Q: The target is a bacterial DUF2442 domain-containing protein, or possibly one domain of it, and the design is a 74-residue minibinder.

Target sequence: MTSLAHSETADARVKSVSIDHERLVVELRDGRAIAAPIVWYPRLSKATPEQRANWEISGAGYGIHWPDVDEDLSTEGLLRGAPAPGWNR

Starting binder: MREIIVRNILSGKEVRALYDAKEDYVFLLPQGVHVFIRKNHVVFPEGERYKEELEGDILYIEANGEDARNYLNQ

In silico complex, binder last:
Amino acid sequence: MTSLAHSETADARVKSVSIDHERLVVELRDGRAIAAPIVWYPRLSKATPEQRANWEISGAGYGIHWPDVDEDLSTEGLLRGAPAPGWNR
Amino acid sequence: MREIIVRNILSGKEVRALYDAKEDYVFLLPQGVHVFIRKNHVVFPEGERYKEELEGDILYIEANGEDARNYLNQ
């Protein structure tokens, strides 16, 4: 298997983002991947597939921004299991 | 990166941090976490966004939520 397991230190900056109808999956530069239910992020859950795909790197990779729905996520927050502020099941 | 103070104007609490002006992120020295600036807000790890204004070496924020308690109370 390939090289991301070679990281000597954690690096929580984003490498890639994918979203389907159930989950947000964020791959970090150090090879970790974080999956979270999309319902934790109502702005993303209500967005169209095109709006979800339109993400950009923010904060040197510590942030992810979706301009179409004005959402910001922190990769360090994802690692801590943080849903969107105000999320209540 | 340059050293700044992050000050919550609502509580008066401050933390030391390092600011990267090119990438608009801030590394909070006591907590060892990154927050980042987008538009006129700073974004904290739990996703809360607070209005911010950087003047000189002090980043003033108006933080009234859980992230302020978690990351600015030392």
């Amino acid at each position: 298997m390939t090289s991301l397991a070679h990281s000597e230190t954690a690096d929580a900056r984003v490498k890639s983002v994918s979203i389907d109808h159930e989950r947000l999956v964020v791959e970090l530069r150090d090879g970790r991947a974080i999956a979270a239910p999309i319902v934790w992020y109502p702005r993303l859950s209500k967005a169209t597939p095109e709006q979800r795909a339109n993400w950009e790197i923010s904060g040197a990779g510590y942030g992810i921004h979706w301009p179409d729905v004005d959402e910001d996520l922190s990769t360090e927050g994802l690692l801590r299991g943080a849903p969107a502020p105000g999320w209540n099941r | 990166m340059r050293e700044i103070i992050v000050r919550n104007i609502l509580s008066g609490k401050e933390v030391r941090a390092l600011y990267d002006a090119k990438e608009d992120y801030v590394f909070l020295l006591p907590q060892g976490v990154h927050v980042f600036i987008r538009k006129n807000h700073v974004v904290f790890p739990e996703g809360e966004r607070y209005k911010e204004e950087l003047e000189g070496d002090i980043l003033y924020i108006e933080a009234n939520g859980e992230d302020a308690r978690n990351y600015l109370n030392q």

How do they sit together?

A: Every structure and binding effect here is a model's prediction, not an experimental finding. The binder's Glu23, Tyr25, His34 and Phe36 cover a target patch around Gly59, Ala60 and Tyr62, with His34 also hydrogen-bonding to target Glu76. Binder Arg38 and Arg49 form salt bridges with target Asp70 and Asp72, while binder Glu46 and Glu48 rest against the target loop carrying Ala82 and Pro85.

Q: What happens with Ile9Lys, Phe27Thr and His41Glu in the binder?

A: This candidate ranks better and becomes the current lead. None of these positions holds a steady target contact, before or after. Binder Tyr71 gains a hydrogen bond to target Arg80, so the benefit may be indirect, and no single substitution can claim it.

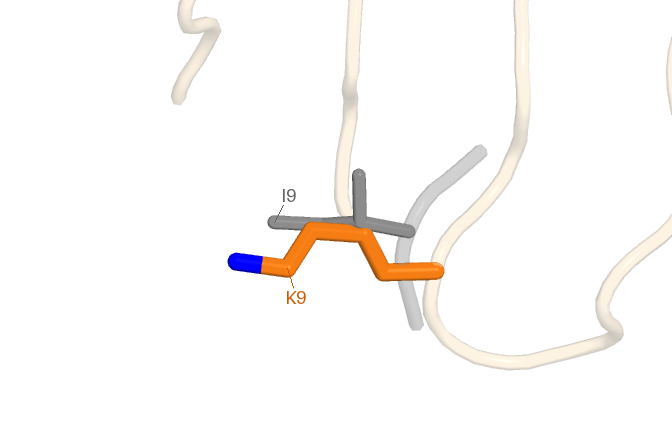
Ile9Lys, with the old side chain gray and the new one orange; target residues, blue in these close-ups, are too distant to appear. The close-ups each come from a single predicted structure, whose polar contacts are dashed; the text follows the consensus of the predictions, so the two can differ.

Q: What about Lys9Ile, Glu41His and Glu48Ser?

A: They rank worse. Positions 9 and 41 revert, still without steady contacts, and the short Ser48 only grazes target Pro85, where glutamate packed. Binder Arg38 loses its packing on target His65, though binder Arg49 gains a salt bridge to target Glu71.

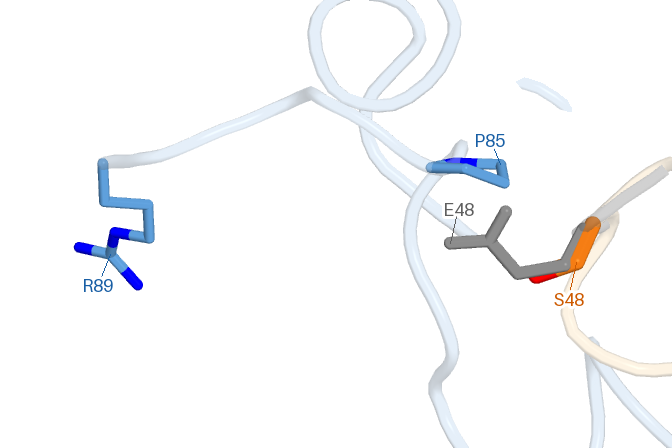
Glu48Ser beside target Pro85 and Arg89.

Q: And Val33Phe with Phe36Tyr?

A: The pair is predicted to be harmful. Position 33 remains marginal to target Glu76. Tyr36 covers much the same surface as phenylalanine, and its hydroxyl bonds to the backbone of target Leu73. The contacts don't explain the decline.

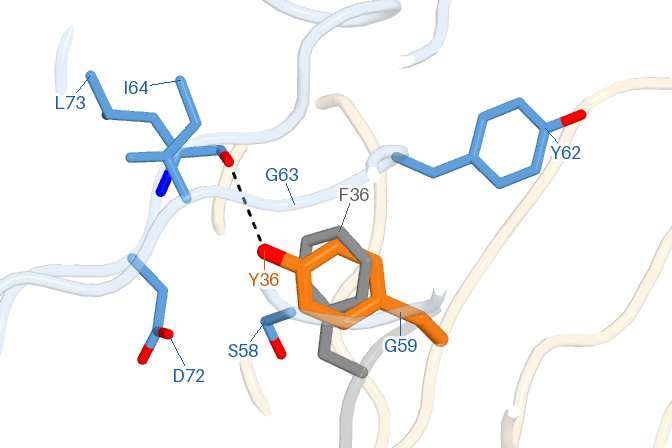
Phe36Tyr among target Ser58, Gly59, Tyr62, Gly63 and Leu73.

Q: How do Pro45Tyr and Arg49Val fare?

A: Far worse, with no reliable placement on the target. Pro45 only brushed the target near Glu76, but Arg49 bridged target Asp70 and Asp72, which valine cannot do. Removing proline may also loosen the binder's loop.

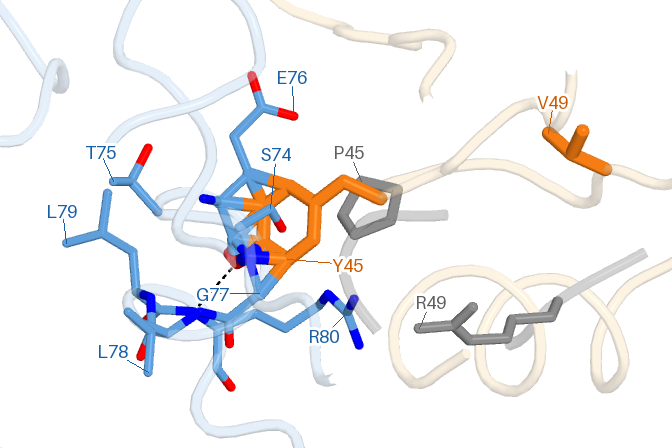
Pro45Tyr and Arg49Val, with target residues Ser74 through Arg80.

Q: Suppose the substitutions are Glu48Asp and Arg49Tyr?

A: That ranks far worse. The shorter Asp48 no longer holds target Pro85. Tyr49 packs on target Asp72 and bonds to its backbone, but arginine's salt bridges are gone. Either loss could contribute.

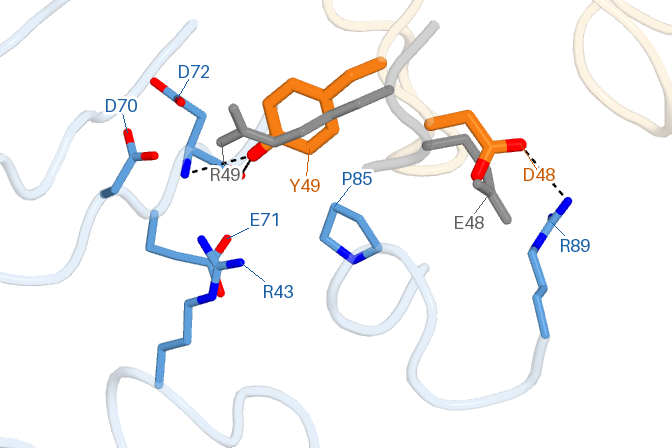
Arg49Tyr and Glu48Asp near target Asp70, Asp72 and Pro85.

Q: What do Tyr25Leu and Gly47Asp do?

A: They are predicted to be very harmful, leaving the binding arrangement uncertain. Tyr25 lay against target Gly59 and Ala60, whose minimal side chains plausibly suit a flat ring. Gly47 skimmed target Pro85, where aspartate adds bulk and charge.

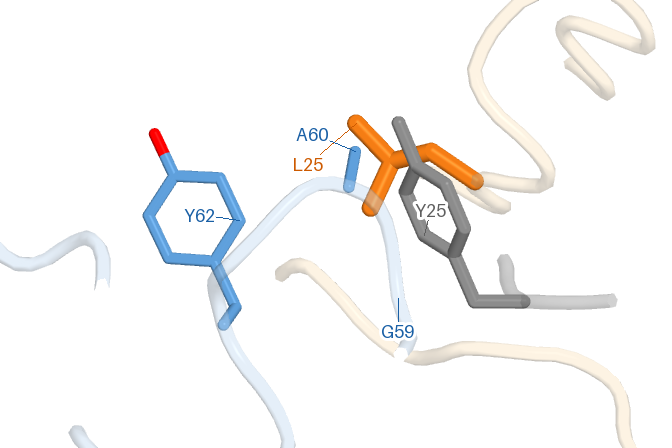
Tyr25Leu by target Gly59, Ala60 and Tyr62.

Q: How about Ala21Glu, Thr27Phe and Glu48Tyr?

A: The candidate ranks far worse and has no convincing docked position. Of the replaced residues, only Glu48 held a steady contact, with target Pro85. That leaves the cause unclear.

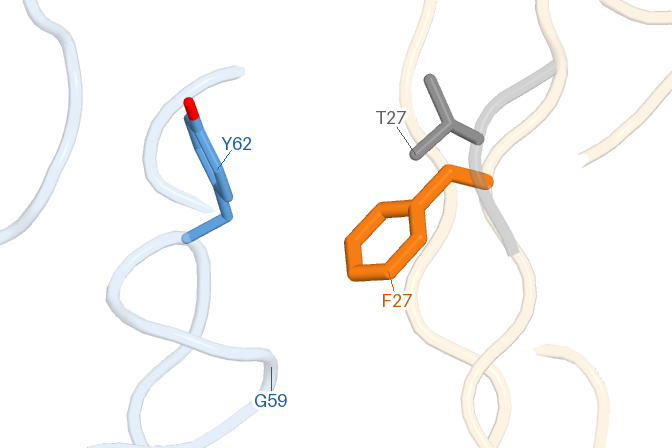
Thr27Phe overlaid on the earlier design's pose, near target Gly59 and Tyr62.

Q: And Arg38Met, Val43Leu and Glu46Pro?

A: These rank far worse, and no dependable complex emerges. Arg38 paired with target Asp72, Val43 packed on that same aspartate, and Glu46 paired with target Arg80. Losing charge complementarity on both sides is a plausible cause, though proline could also distort the loop.

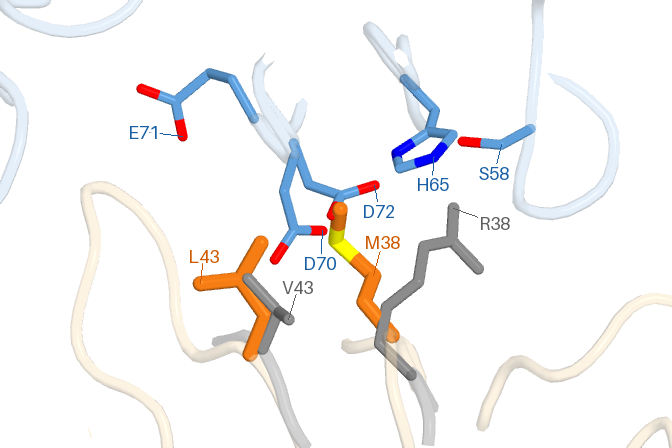
Arg38Met and Val43Leu overlaid on the earlier design's pose, by target His65, Asp70 and Asp72.

Q: What comes of Glu48Gln with Arg49Lys?

A: They are predicted to be harmless, ranking about level with the current lead, which stays. Gln48 still packs on target Pro85, suggesting that a negative charge is unnecessary there. Lys49 keeps the salt bridge to target Asp72 while giving up Asp70, and binder Pro45 now packs on target Arg80.

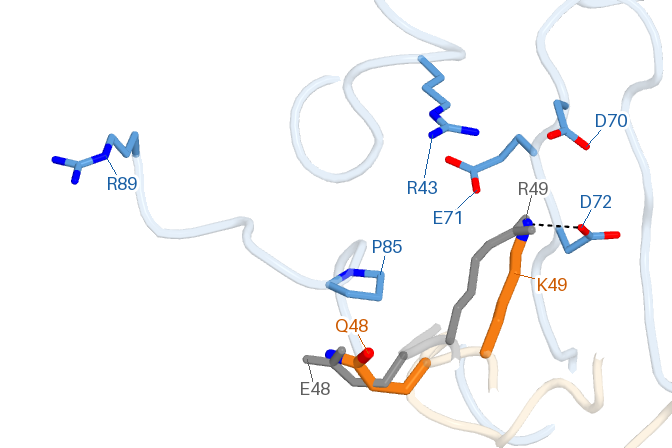
Arg49Lys and Glu48Gln near target Asp70, Asp72 and Pro85.

Q: And Val43Tyr, Glu46Asp and Arg49Trp?

A: The ranking is about the same, so the current lead stays. Trp49 makes no steady contact, and some packing is lost elsewhere. However, Asp46 keeps the salt bridge to target Arg80, and Tyr43 adds a hydrogen bond to target Asp72, perhaps compensating. A positive charge at 49 is apparently dispensable in this combination.

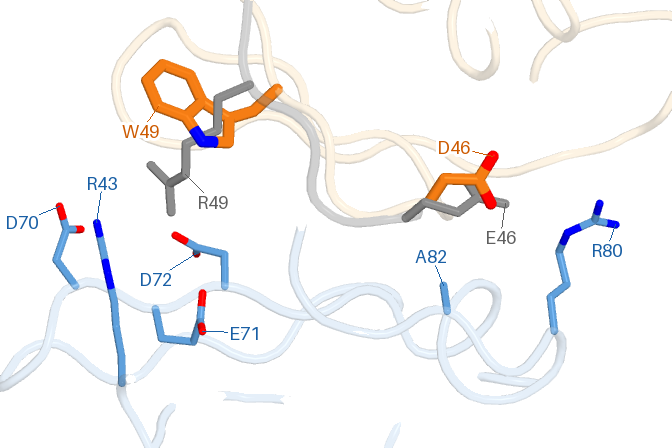
Glu46Asp and Arg49Trp with target Asp70, Asp72 and Arg80.

Q: Where do Thr27Phe, Glu48Tyr and Glu53Ser land?

A: They rank far worse. Tyr48 still packs on target Pro85, positions 27 and 53 have no steady contacts, and binder Arg38 stops packing on target Asp72. These modest shifts hardly explain the drop. Phe27 and Tyr48 have now fared badly together twice, but their effects cannot be separated.

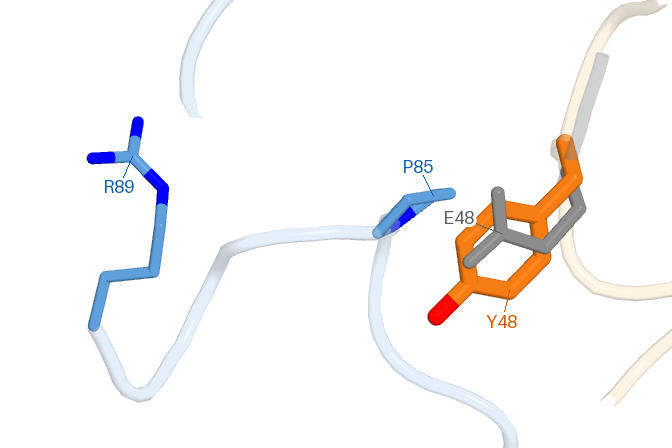
Glu48Tyr beside target Pro85 and Arg89.

Q: What about Asp24Lys with Glu46Asp?

A: This is predicted to be helpful, and both substitutions enter the current lead. Position 24 has no steady contact either way. The shorter Asp46 gives up glutamate's salt bridge to target Arg80, which now pairs with binder Asp67 and loses its bond to binder Tyr71. Binder Arg38 also loses packing on target Asp72. The new pairing may help, but neither substitution is isolated.

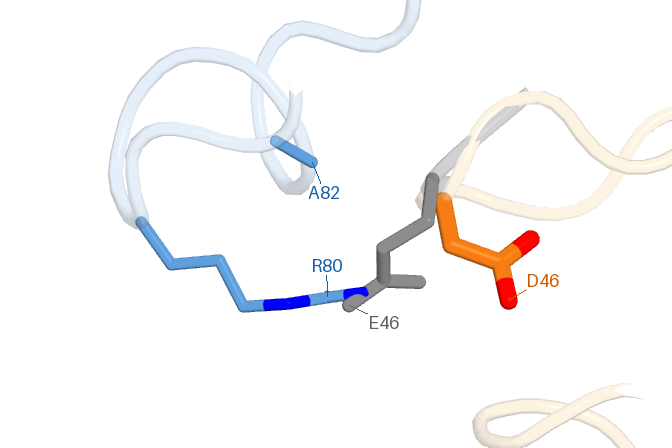
Glu46Asp near target Arg80 and Ala82.

Q: How do Pro45Leu and Arg49Gln do?

A: They rank far worse, without a trustworthy pose. In the current lead, Pro45 packs on target Glu76, and Arg49 bridges target Asp70, Glu71 and Asp72. Neutral glutamine cannot form those salt bridges, and leucine lacks proline's backbone constraint.

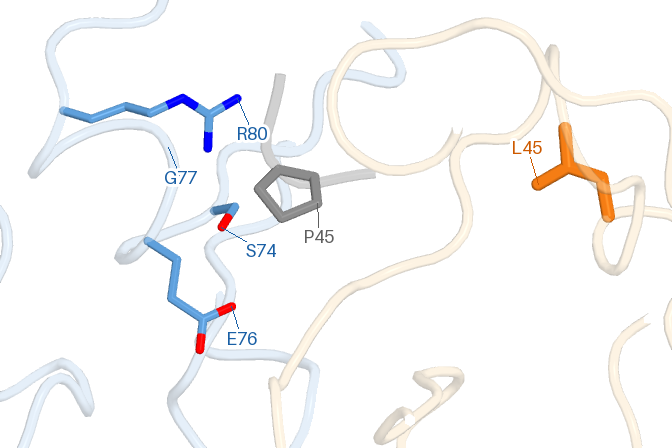
Pro45Leu overlaid on the earlier design's pose, near target Glu76, Gly77 and Arg80.

Q: And Tyr25Thr with Pro45Tyr?

A: The prediction is that they are very harmful. Thr25 only grazes target Gly59 and Ala60, where the ring packed. Tyr45 adds hydrogen bonds to target Gly77 and Arg80, while binder Asp67 loses its salt bridge to that arginine. Binder Phe36 and Arg38 gain contacts too, so extra contacts need not mean stronger predicted binding.

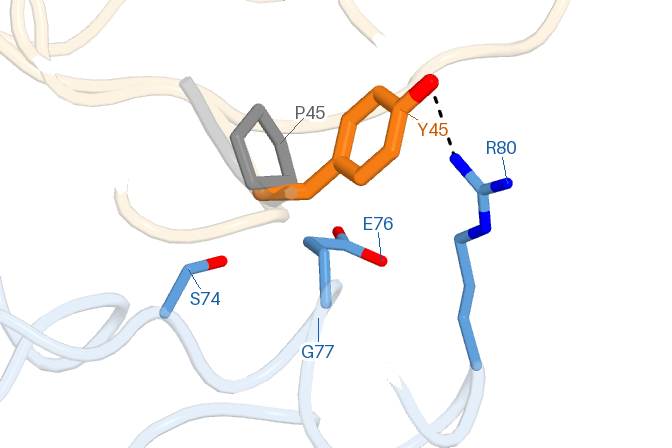
Pro45Tyr with target Ser74, Glu76, Gly77 and Arg80.

Q: What follows from Val33Ile and His34Arg?

A: A far worse ranking. Ile33, like valine, scarcely reaches target Glu76. Arg34 trades histidine's side-chain hydrogen bond and packing on that glutamate for a salt bridge. The compact ring may fit between target Tyr62 and Glu76 better than a long, flexible chain.

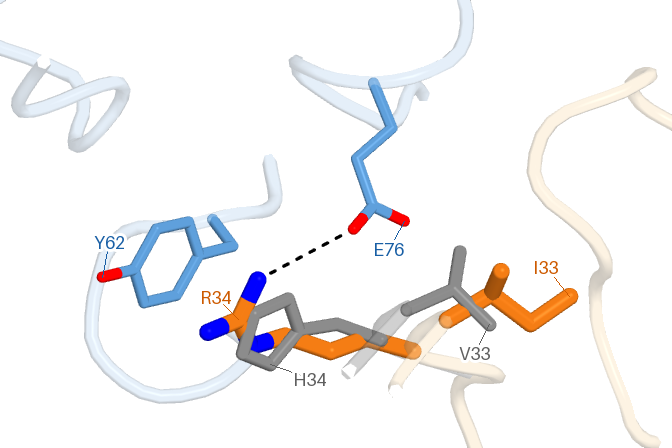
His34Arg and Val33Ile by target Tyr62 and Glu76.

Q: How about Glu23Gln and Glu48Arg?

A: They are predicted to be harmless but bring no clear gain, so neither is kept. Gln23 still packs on target Ala60 and Arg48 on target Pro85, while binder Asp46 gains a salt bridge to target Arg80. Both contacts seem to rely on packing more than charge.

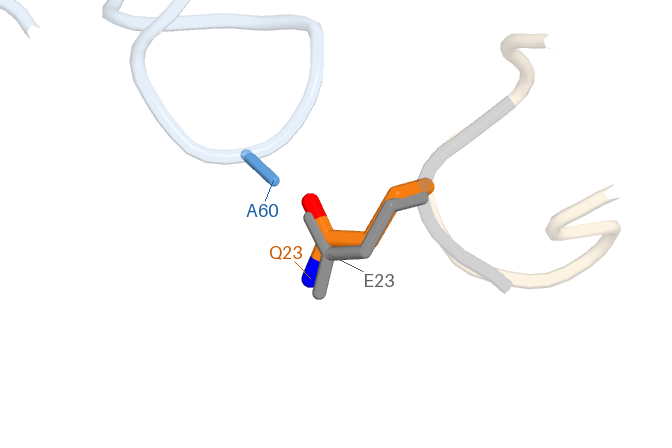
Glu23Gln next to target Ala60.

Q: And His34Arg with Phe36Met?

A: This candidate ranks far worse. Met36 keeps phenylalanine's packing partners, Arg34 contacts both Tyr62 and Glu76 on the target, and binder Arg38 and Arg49 gain contacts. None of that explains the result, although His34Arg is common to two large declines.

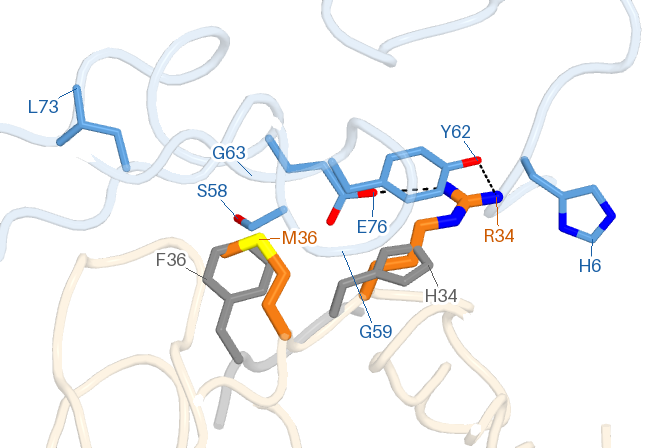
Phe36Met and His34Arg near target Gly59, Tyr62, Gly63 and Glu76.

Q: What do Tyr25Gln and Arg49Asp give?

A: They rank far worse, with the binder's placement unresolved. Gln25 removes the ring from target Gly59 and Ala60. Asp49 puts a negative charge where arginine faced target Asp70, Glu71 and Asp72, probably causing repulsion.

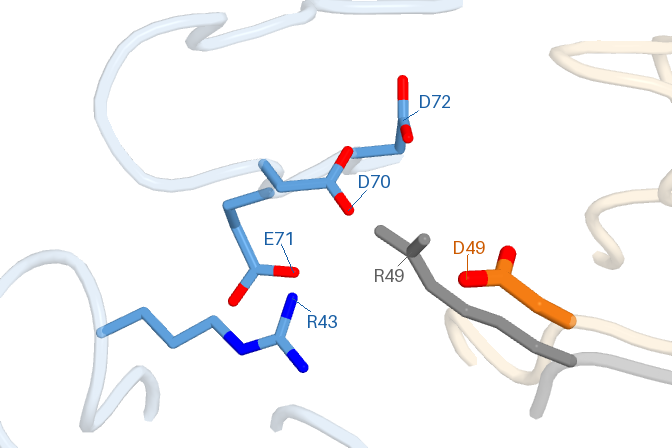
Arg49Asp with target Arg43, Asp70, Glu71 and Asp72.

Q: What about Phe36Ala and Glu41Lys?

A: They rank better and join the current lead. Ala36 only skims the target surface that phenylalanine covered, and position 41 still has no steady contact. Binder Glu23 gains a backbone hydrogen bond with target Ala60, and target Tyr62 gains packing from binder Tyr25 and a hydrogen bond from binder His34. The smaller side chain may let its neighbours settle closer, though Lys41 could contribute by offsetting the target's acidic patch.

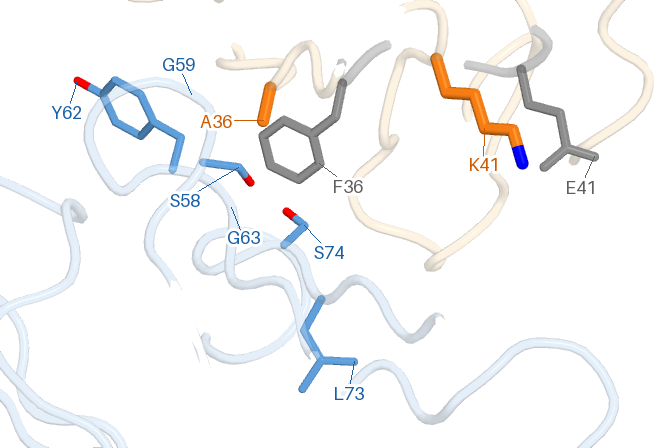
Phe36Ala among target Ser58, Gly59, Tyr62, Gly63 and Ser74.

Q: Which design is best overall?

A: That last candidate, which ranks far better than the start and has a confidently predicted interface. It carries Ile9Lys, Asp24Lys, Phe27Thr, Phe36Ala, His41Lys and Glu46Asp.

Final binder: MREIIVRNKLSGKEVRALYDAKEKYVTLLPQGVHVAIRKNKVVFPDGERYKEELEGDILYIEANGEDARNYLNQ

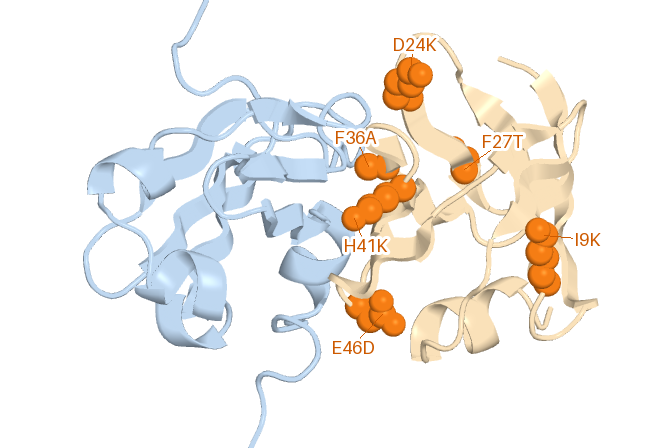
The final complex, with the target pale blue, the binder pale orange and side chains that differ from the start as orange spheres.

Q: What does this target want from a binder?

A: The predictions favor an aromatic ring at binder position 25 against target Gly59, Ala60 and Tyr62, and histidine at 34 bonding to target Tyr62 and Glu76. Alanine suits 36, at least alongside Lys41. Target Asp70 and Asp72 are well served by binder Arg38, Val43 and a positive residue at 49, although Trp49 is tolerated with Tyr43 and Asp46. Binder Pro45 packs on target Glu76, and binder Asp67 supplies an acidic partner for target Arg80. Positions 23 and 48 appear to need packing on target Ala60 and Pro85 rather than a particular charge.

The predictions disfavor candidates that replace Tyr25 or Pro45, put arginine at 34, shorten 48, make 49 acidic, or combine Phe27 with Tyr48. Since every candidate changes several residues, these preferences remain inferences.